Tuning a minibinder against a Bacillota DUF1963 protein

The chemical problem at this site is how to cover exposed greasy side chains while satisfying the polar groups around them. The target, a DUF1963 domain-containing protein from Bacillota, presents a surface made largely of loops, where aromatic rings sit among acidic residues and open backbone. The binder is a helical, 93-residue minibinder that meets it mainly with its first two helices. All structures and binding effects here are inferred by computation, and none has been observed experimentally.

Target sequence: MVVGFLDKLLKKENNKQEEYKEEKPAKRIYQRLKKVSEVDYIRFELEEKETHIFDSKVGGAYYVPRDQNLPVNQKTGAPLYLLAQINFEQIPHIKDFPEKGLLQIFISGDDGVYGLDFDNEYSQSGWCLRYLEEVPKLVDESCVYKFQYSEDTELPLEKDTTFLLKDHLDKQVITMNDIHFDEVVDTYLDENLKEVMQDDEVMDELNDLFTLIPCQIGGYPFFTQYDPRQEDNNEVLLFQLDSQDHILWGDSGVGNFFISKEDLKNKDFSHVRYNWDCY

Starting binder: RLRERREAHDRVKAMLKEILARQPDLSDAEKFHFLSFMLYAADRYDLSEEEAEAAARAFLEELHRLIRERSGPGAFFEALAEVKERAREEYER

This is the structural model for those sequences.
Amino acid sequence: MVVGFLDKLLKKENNKQEEYKEEKPAKRIYQRLKKVSEVDYIRFELEEKETHIFDSKVGGAYYVPRDQNLPVNQKTGAPLYLLAQINFEQIPHIKDFPEKGLLQIFISGDDGVYGLDFDNEYSQSGWCLRYLEEVPKLVDESCVYKFQYSEDTELPLEKDTTFLLKDHLDKQVITMNDIHFDEVVDTYLDENLKEVMQDDEVMDELNDLFTLIPCQIGGYPFFTQYDPRQEDNNEVLLFQLDSQDHILWGDSGVGNFFISKEDLKNKDFSHVRYNWDCY
Amino acid sequence: RLRERREAHDRVKAMLKEILARQPDLSDAEKFHFLSFMLYAADRYDLSEEEAEAAARAFLEELHRLIRERSGPGAFFEALAEVKERAREEYER
Repeated sequence: MVVGFLDKLLKKENNKQEEYKEEKPAKRIYQRLKKVSEVDYIRFELEEKETHIFDSKVGGAYYVPRDQNLPVNQKTGAPLYLLAQINFEQIPHIKDFPEKGLLQIFISGDDGVYGLDFDNEYSQSGWCLRYLEEVPKLVDESCVYKFQYSEDTELPLEKDTTFLLKDHLDKQVITMNDIHFDEVVDTYLDENLKEVMQDDEVMDELNDLFTLIPCQIGGYPFFTQYDPRQEDNNEVLLFQLDSQDHILWGDSGVGNFFISKEDLKNKDFSHVRYNWDCY
Repeated sequence: RLRERREAHDRVKAMLKEILARQPDLSDAEKFHFLSFMLYAADRYDLSEEEAEAAARAFLEELHRLIRERSGPGAFFEALAEVKERAREEYER
């Protein structure tokens, strides 16, 4: 059966018009946000398995070079726990992040708040970051440590649980949780879309379109509460770990670390914001 | 709209910190967990600052009562779990 050229053309135009008319307002808002906010990031799948001392991982044994002190809570003297480490040689490069080296993230298991400091989010007294610019070629077994649990140990990970981080280079769109969301809306969305955003049902539907990833570097943060940053800072998400199987931040919360773009480019991890919240 | 909710959250947080400063029997960790709960509840249930203050004081009284009924290292968190359940019953329909 032969369909005329004009019929094909008219059907094609009608399908495009019907597609536009059938798009929900929330999806239209999401597509605009995508065009103006999409960034590269690394999302991680957690695989419970044996890991190498220099793997990208959550938990497990950790390496402390001979010329460095063991990581301890500065107020109590207790050893810190390896929350996560990222081997930048194992993962795709994303803008401003190191291309090599090992980032280690340590938290407290002895203070009930995983090292968080209420009064100073940047105070690395109960938690710390360490960066090895070169991943050692050889493992010195005398530099390999395991966290020693006590009866009073409280950590977001279950005892003796280790996860390999399986990396995926991907793209993420700004979420309503991000401190800059309102600025992006004000700058890039037209007045028709802004008016539609006043409908709570539309905003609930929009929230469902955002990507929630349990573990990542870069991209946009998730919170159970509110973004702790101010609108005028230039901090980006360094690392995020959400509650999931064997991992629990209080009442199903999330932990995040933020760093300025300048400090990240300079590989200066001495001024990082640590946050975790829960329900 | 998001900015307004964040500003309200910050005001409630400041008020709750003043209340918790007068709770010498709670550890910093216990204060953090209570604060986190109250901030979530205030936002989730659309409590005004006055409503959140009244709820916080009532829940602290209940929390202290429940802690006294229990002994041992888990007393606070068991009591907090009961307070969280009471909040759900009071504010969810």

Each mutant is built on the best design so far, the incumbent, and compared with it. Swaps always refer to the binder.

1. H33Y is predicted to outperform the starting design in binding the target. On helix 2, the binder's His33 hydrogen-bonds to the backbone of target Gly112. Tyrosine gives up that bond and rests against target Trp276. The likely lesson is that a larger ring against a tryptophan is worth more here than a polar bond that water could also supply. H33Y is carried forward.

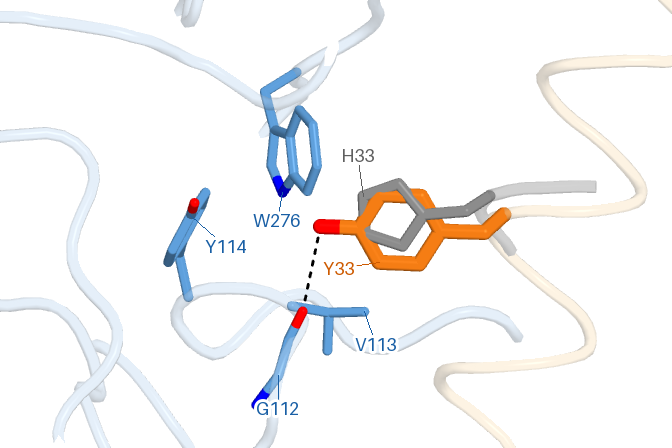
H33Y beside target Gly112, Val113, Tyr114 and Trp276, with the old side chain in gray, the new one in orange and target residues in blue. The close-ups each come from a single predicted structure, whose polar contacts are dashed; some don't hold up in repeat predictions, and the text doesn't count them.

2. Model output for L2H with Y33M: impaired binding. On helix 1, Leu2 lies against target Tyr226, whereas histidine meets target Met176 and bonds to its backbone. Met33 finds no lasting partner, so the contact with target Trp276 goes. Binder Ser36, Tyr40 and Lys84 also lose links to the target. Removing the ring at 33 is a plausible cause, but the swaps are not tested separately. Neither is kept.

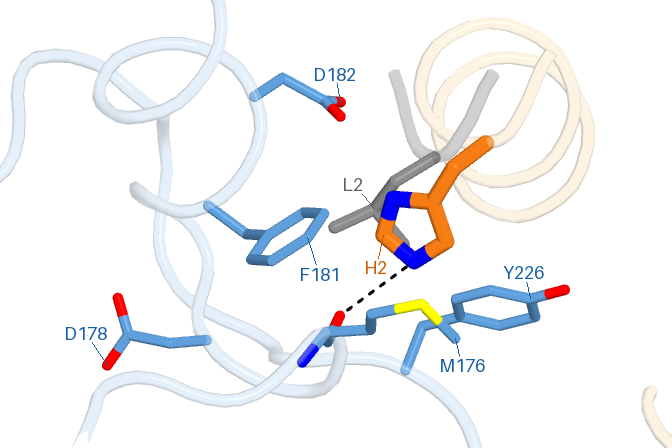
L2H with target Met176, Asp178, Phe181, Asp182 and Tyr226.

3. Relative to the incumbent, Y33F with Y40R makes the predicted interaction neither stronger nor weaker. Phe33 still leans on target Trp276, suggesting that the ring matters more than the hydroxyl. Further along helix 2, Arg40 keeps Tyr40's contact with target Tyr279 and trades a hydrogen bond to target Gln225 for one to the Tyr279 backbone. Target Phe118 exchanges binder Phe32 for Leu20 and Lys31. Gains and losses may cancel, and the incumbent stays.

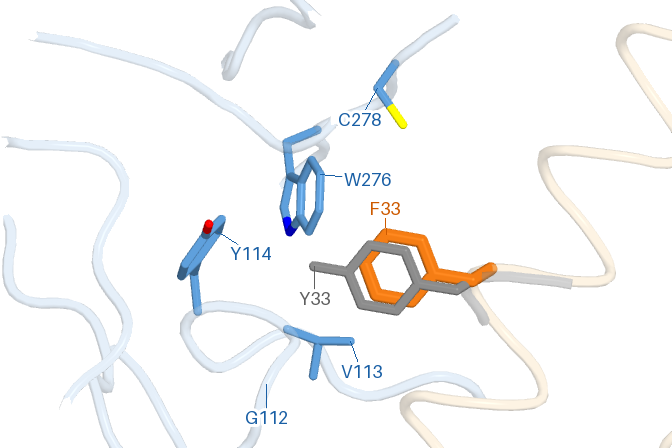
Y33F with target Gly112, Val113, Tyr114, Trp276 and Cys278.

4. The mutant carrying A29T and Y40P underperforms the incumbent in predicted binding. Ala29, on helix 2, sits against target Gly112, and threonine adds contact with target Val113 and a bond to the backbone of target Asp111. Pro40 touches target Gln225 but loses the hydrogen bond to it, along with the contact to target Tyr279. Proline has no amide hydrogen and tends to distort helices, so it is the likelier culprit, though unproven. Both swaps are dropped.

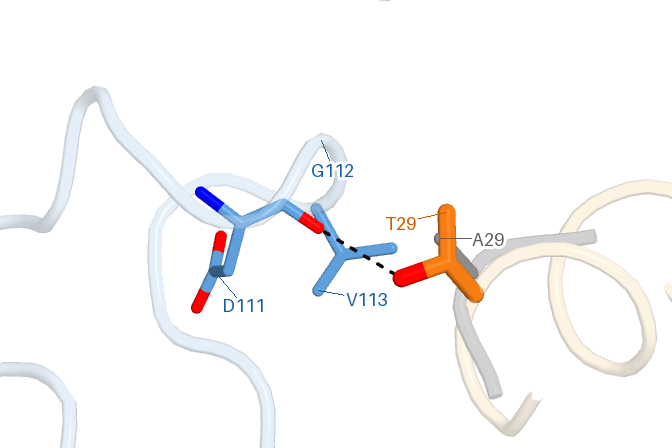
A29T with target Asp111, Gly112 and Val113.

5. For H9Y, the model gives improved binding. His9, on helix 1, contacts target Tyr226. Tyrosine preserves that contact and also reaches target Gln225, lying against it and forming a hydrogen bond. A longer aromatic side chain with a polar tip seems well suited to this pairing of a ring and an amide. H9Y joins H33Y in the incumbent.

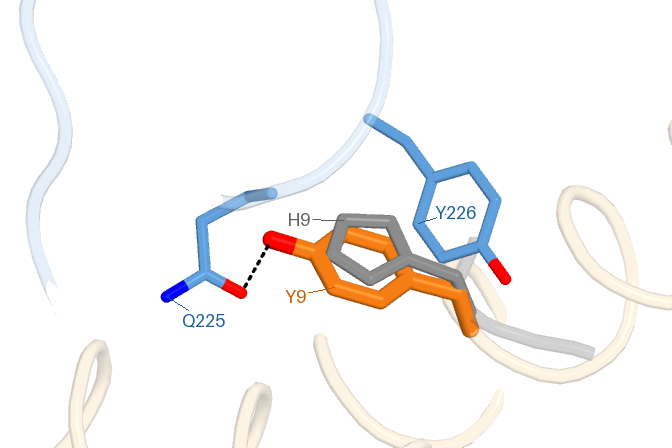
H9Y with target Gln225 and Tyr226.

6. L2V leaves the predicted interaction about as strong as before. In this incumbent, Leu2 rests on target Asp182 and bonds to it through its own backbone. The shorter valine only grazes target Met176, Asp182 and Tyr226, while binder Arg6 gains bonds to the backbone of target Asp227 and Arg229. Either those compensate or leucine contributes little. Leu2 stays.

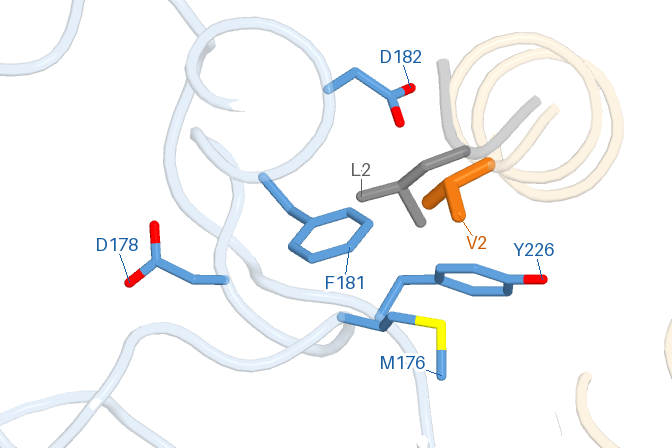
L2V with target Met176, Asp178, Phe181, Asp182 and Tyr226.

7. With R6Q, the binder is expected to bind less well than the incumbent. Arg6, on helix 1, lies along target Ile179 and Tyr226. Glutamine keeps both contacts and adds a bond to the backbone of target Asp227, so the local contacts do not explain the decline. Losing a positive charge near an acidic surface may matter. Further away, binder Tyr33 parts from target Cys278, and binder Lys84 loses its bond to the backbone of target Tyr279. Arg6 is retained.

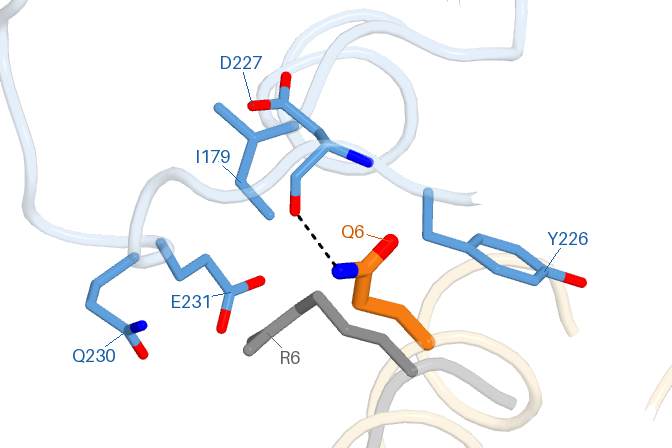
R6Q with target Ile179, Tyr226, Asp227, Gln230 and Glu231.

8. The computed result for F32L is greatly impaired binding. Phe32, on helix 2, sits in a hydrophobic cluster formed by target Val113, Leu116, Phe118 and Trp276. Leucine touches the same residues, but presumably fills the space less well than a broad, flat ring. Hydrogen bonds from binder Arg5 to target Tyr226 and from binder Lys84 to target Tyr279 also disappear. Keeping the same neighbours evidently does not guarantee the same fit, and Phe32 stays.

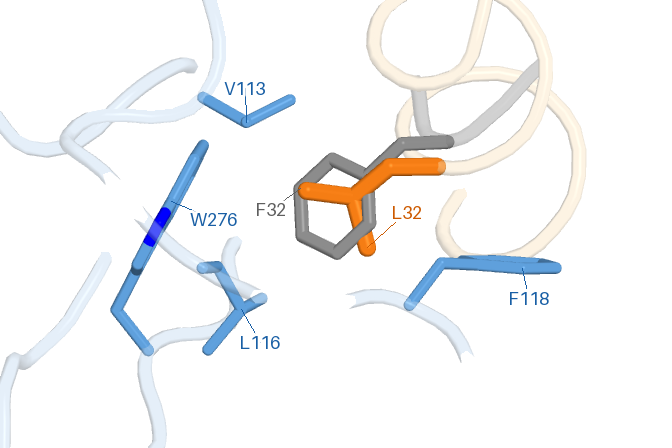
F32L with target Val113, Leu116, Phe118 and Trp276.

9. Together, R6T and F32Y make the predicted interaction far weaker. Thr6 loses arginine's contact with target Ile179 and only brushes target Tyr226. Tyr32 keeps phenylalanine's hydrophobic neighbours and adds a bond to the backbone of target Trp276. Burying a hydroxyl could be costly, but replacing Arg6 has already proved unfavourable in the model, so tyrosine's share of the loss is unknown. The incumbent stands.

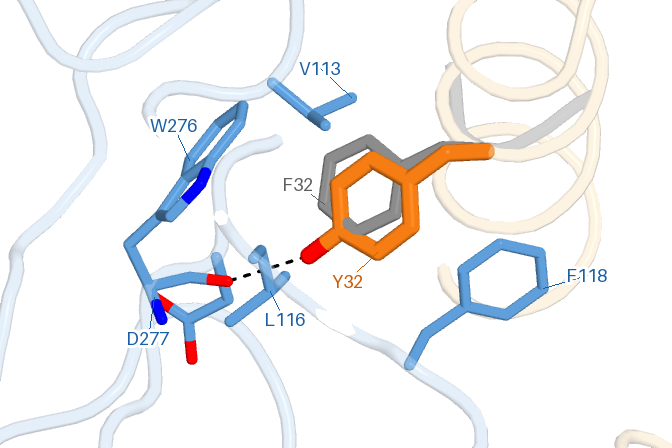
F32Y with target Val113, Leu116, Phe118, Trp276 and Asp277.

10. The R5A mutant falls short of the incumbent in modelled binding. Arg5, on helix 1, hydrogen-bonds to target Tyr226, while alanine can only offer it a methyl group. Binder Arg3 and Arg6 pick up contacts, but Tyr33 and Lys84 lose the same ones as with R6Q. The missing bond and positive charge are reasonable explanations. Arg5 is kept.

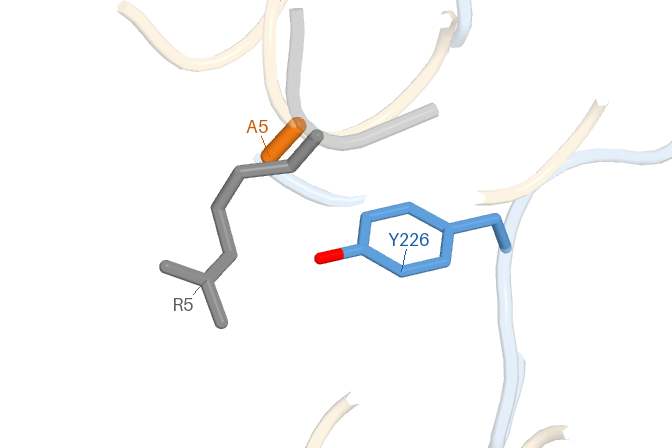
R5A with target Tyr226.

11. The model returns severely impaired binding for A29I with L39E. Isoleucine shifts position 29 from target Gly112 to Val113. Position 39, on helix 2, hardly meets target Gln225 as either leucine or glutamate, and binder Tyr40 gains a backbone bond to that glutamine. These contacts do not account for so large a drop. Crowding at 29 or an extra negative charge near an acidic target could each contribute. Neither swap is adopted.

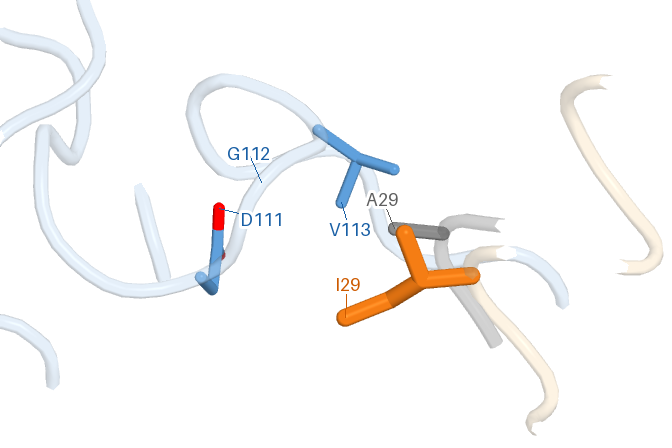
A29I with target Asp111, Gly112 and Val113.

12. Compared with the incumbent, Y9R makes the computed interaction much weaker. Like tyrosine, arginine bonds to target Gln225 and lies against both it and Tyr226. Around it, however, binder Arg5 and Asp43 lose their hydrogen bonds to target Tyr226, and Asp43 no longer rests against it, while binder Lys13 gains a bond there. A rigid ring at 9 may help organize this network in a way that a flexible, charged chain cannot. Tyr9 remains.

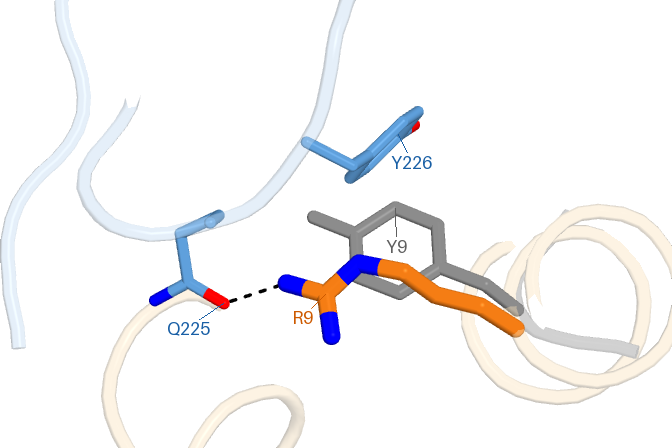
Y9R with target Gln225 and Tyr226.

13. Carrying S36N, the binder is predicted to outperform the incumbent. Ser36, on helix 2, bonds to target Gln225 through its own backbone. Asparagine keeps that link, adds a side-chain bond to Gln225, and both touches target Cys278 and bonds to its backbone. Its amide can donate and accept hydrogen bonds, and the extra reach apparently helps it bridge two separate target loops. S36N is carried forward.

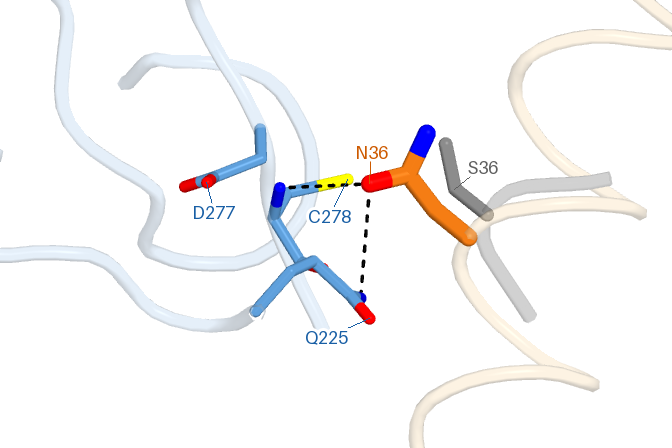
S36N with target Gln225, Asp277 and Cys278.

14. Model output for E30Q with Y40K: essentially unaltered binding. Position 30, on helix 2, has no persistent target partner before or after. Lys40 keeps tyrosine's contact with target Tyr279 and adds a bond to the backbone of target Thr224. As with arginine earlier, a long aliphatic stem seems able to stand in for the ring, although both results come from paired swaps. The incumbent is unchanged.

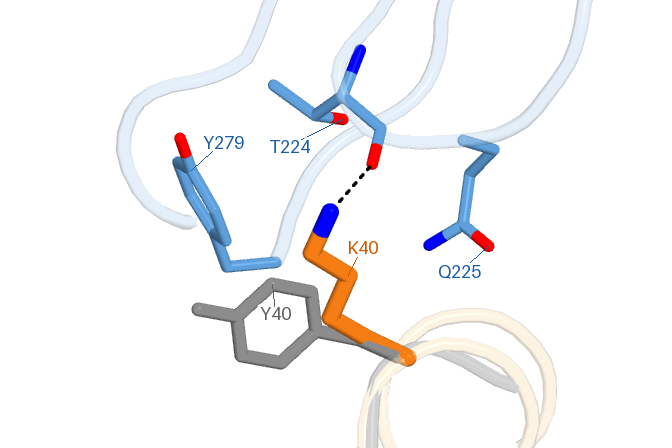
Y40K with target Thr224, Gln225 and Tyr279.

15. L2M with L39G makes the predicted interaction stronger than the incumbent's. Here Leu2 contacts target Met176 and Phe181, whereas methionine lies against Met176 and Asp182 and bonds to the latter through its backbone. Gly39, like leucine, scarcely reaches target Gln225, but neighbouring binder Tyr40 gains a backbone bond to it. That bond also appeared with A29I and L39E, so it is not enough by itself. Methionine's flexibility or the room left by glycine might help, and the credit cannot be divided. Both swaps are kept.

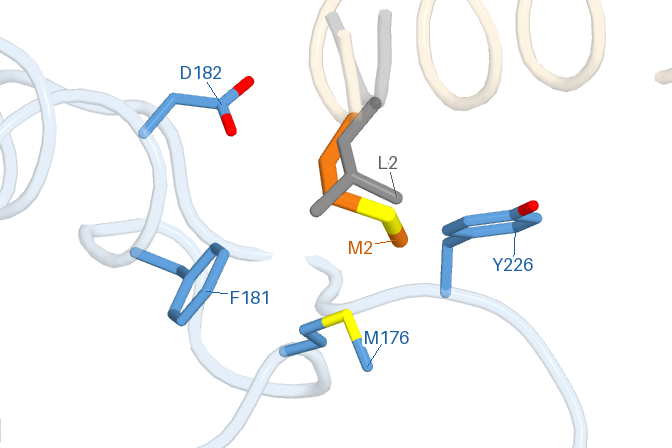
L2M with target Met176, Phe181, Asp182 and Tyr226.

16. The R3L mutant matches the incumbent in predicted binding. Arg3, on helix 1, forms salt bridges with target Asp186 and Glu231. Leucine loses them and no longer rests on target Asp182, but keeps the backbone bond to it and still touches Glu231. The salt bridges may add little because charged groups must give up favourable hydration to pair. Arg3 stays.

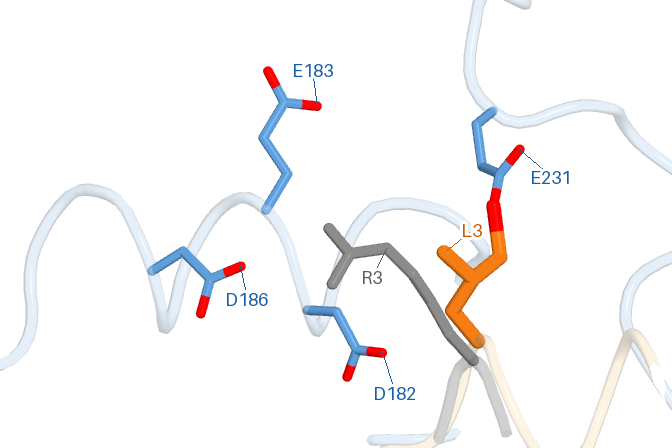
R3L with target Asp182, Glu183, Asp186 and Glu231.

The best design overall is mutant 15, which carries L2M, H9Y, Y33 from H33Y, S36N and L39G. It is predicted to bind far better than the starting design, and its interface is modelled with confidence.

Final binder: RMRERREAYDRVKAMLKEILARQPDLSDAEKFYFLNFMGYAADRYDLSEEEAEAAARAFLEELHRLIRERSGPGAFFEALAEVKERAREEYER

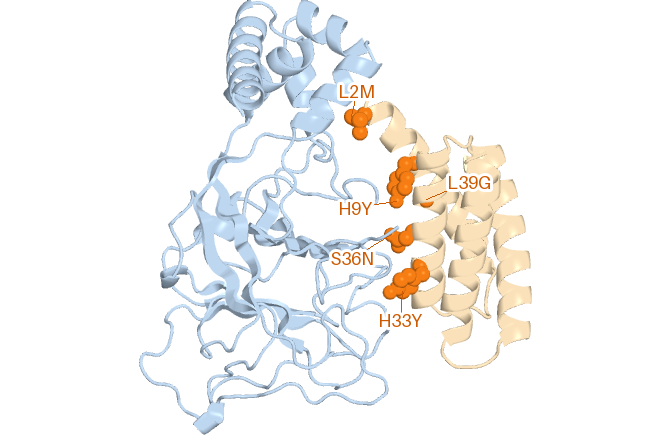
The final complex, with the target in pale blue, the binder in pale orange and the side chains that differ from the start as orange spheres.

The predictions favour a binder that covers two aromatic patches and bridges the polar gap between them. At the first, binder Phe32 fits among target Val113, Leu116, Phe118 and Trp276, with another ring at 33, tyrosine or probably phenylalanine, against Trp276. At the second, binder Tyr9 meets target Gln225 and Tyr226, supported by Arg5 and Arg6. Asp43 also bonds to that tyrosine, though it is never varied. Between the patches, the amide of binder Asn36 links target Gln225 with Cys278.

The model appears more tolerant at binder positions 3 and 30, and at 40, where tyrosine, arginine and lysine all reach target Tyr279. Methionine at 2 and glycine at 39 are favoured as a pair. The predictions argue against leucine at 32, arginine at 9, and giving up the arginine at 5 or 6. On the weaker evidence of paired swaps, they also discourage methionine at 33, proline at 40, enlarging Ala29 and placing an acid at 39.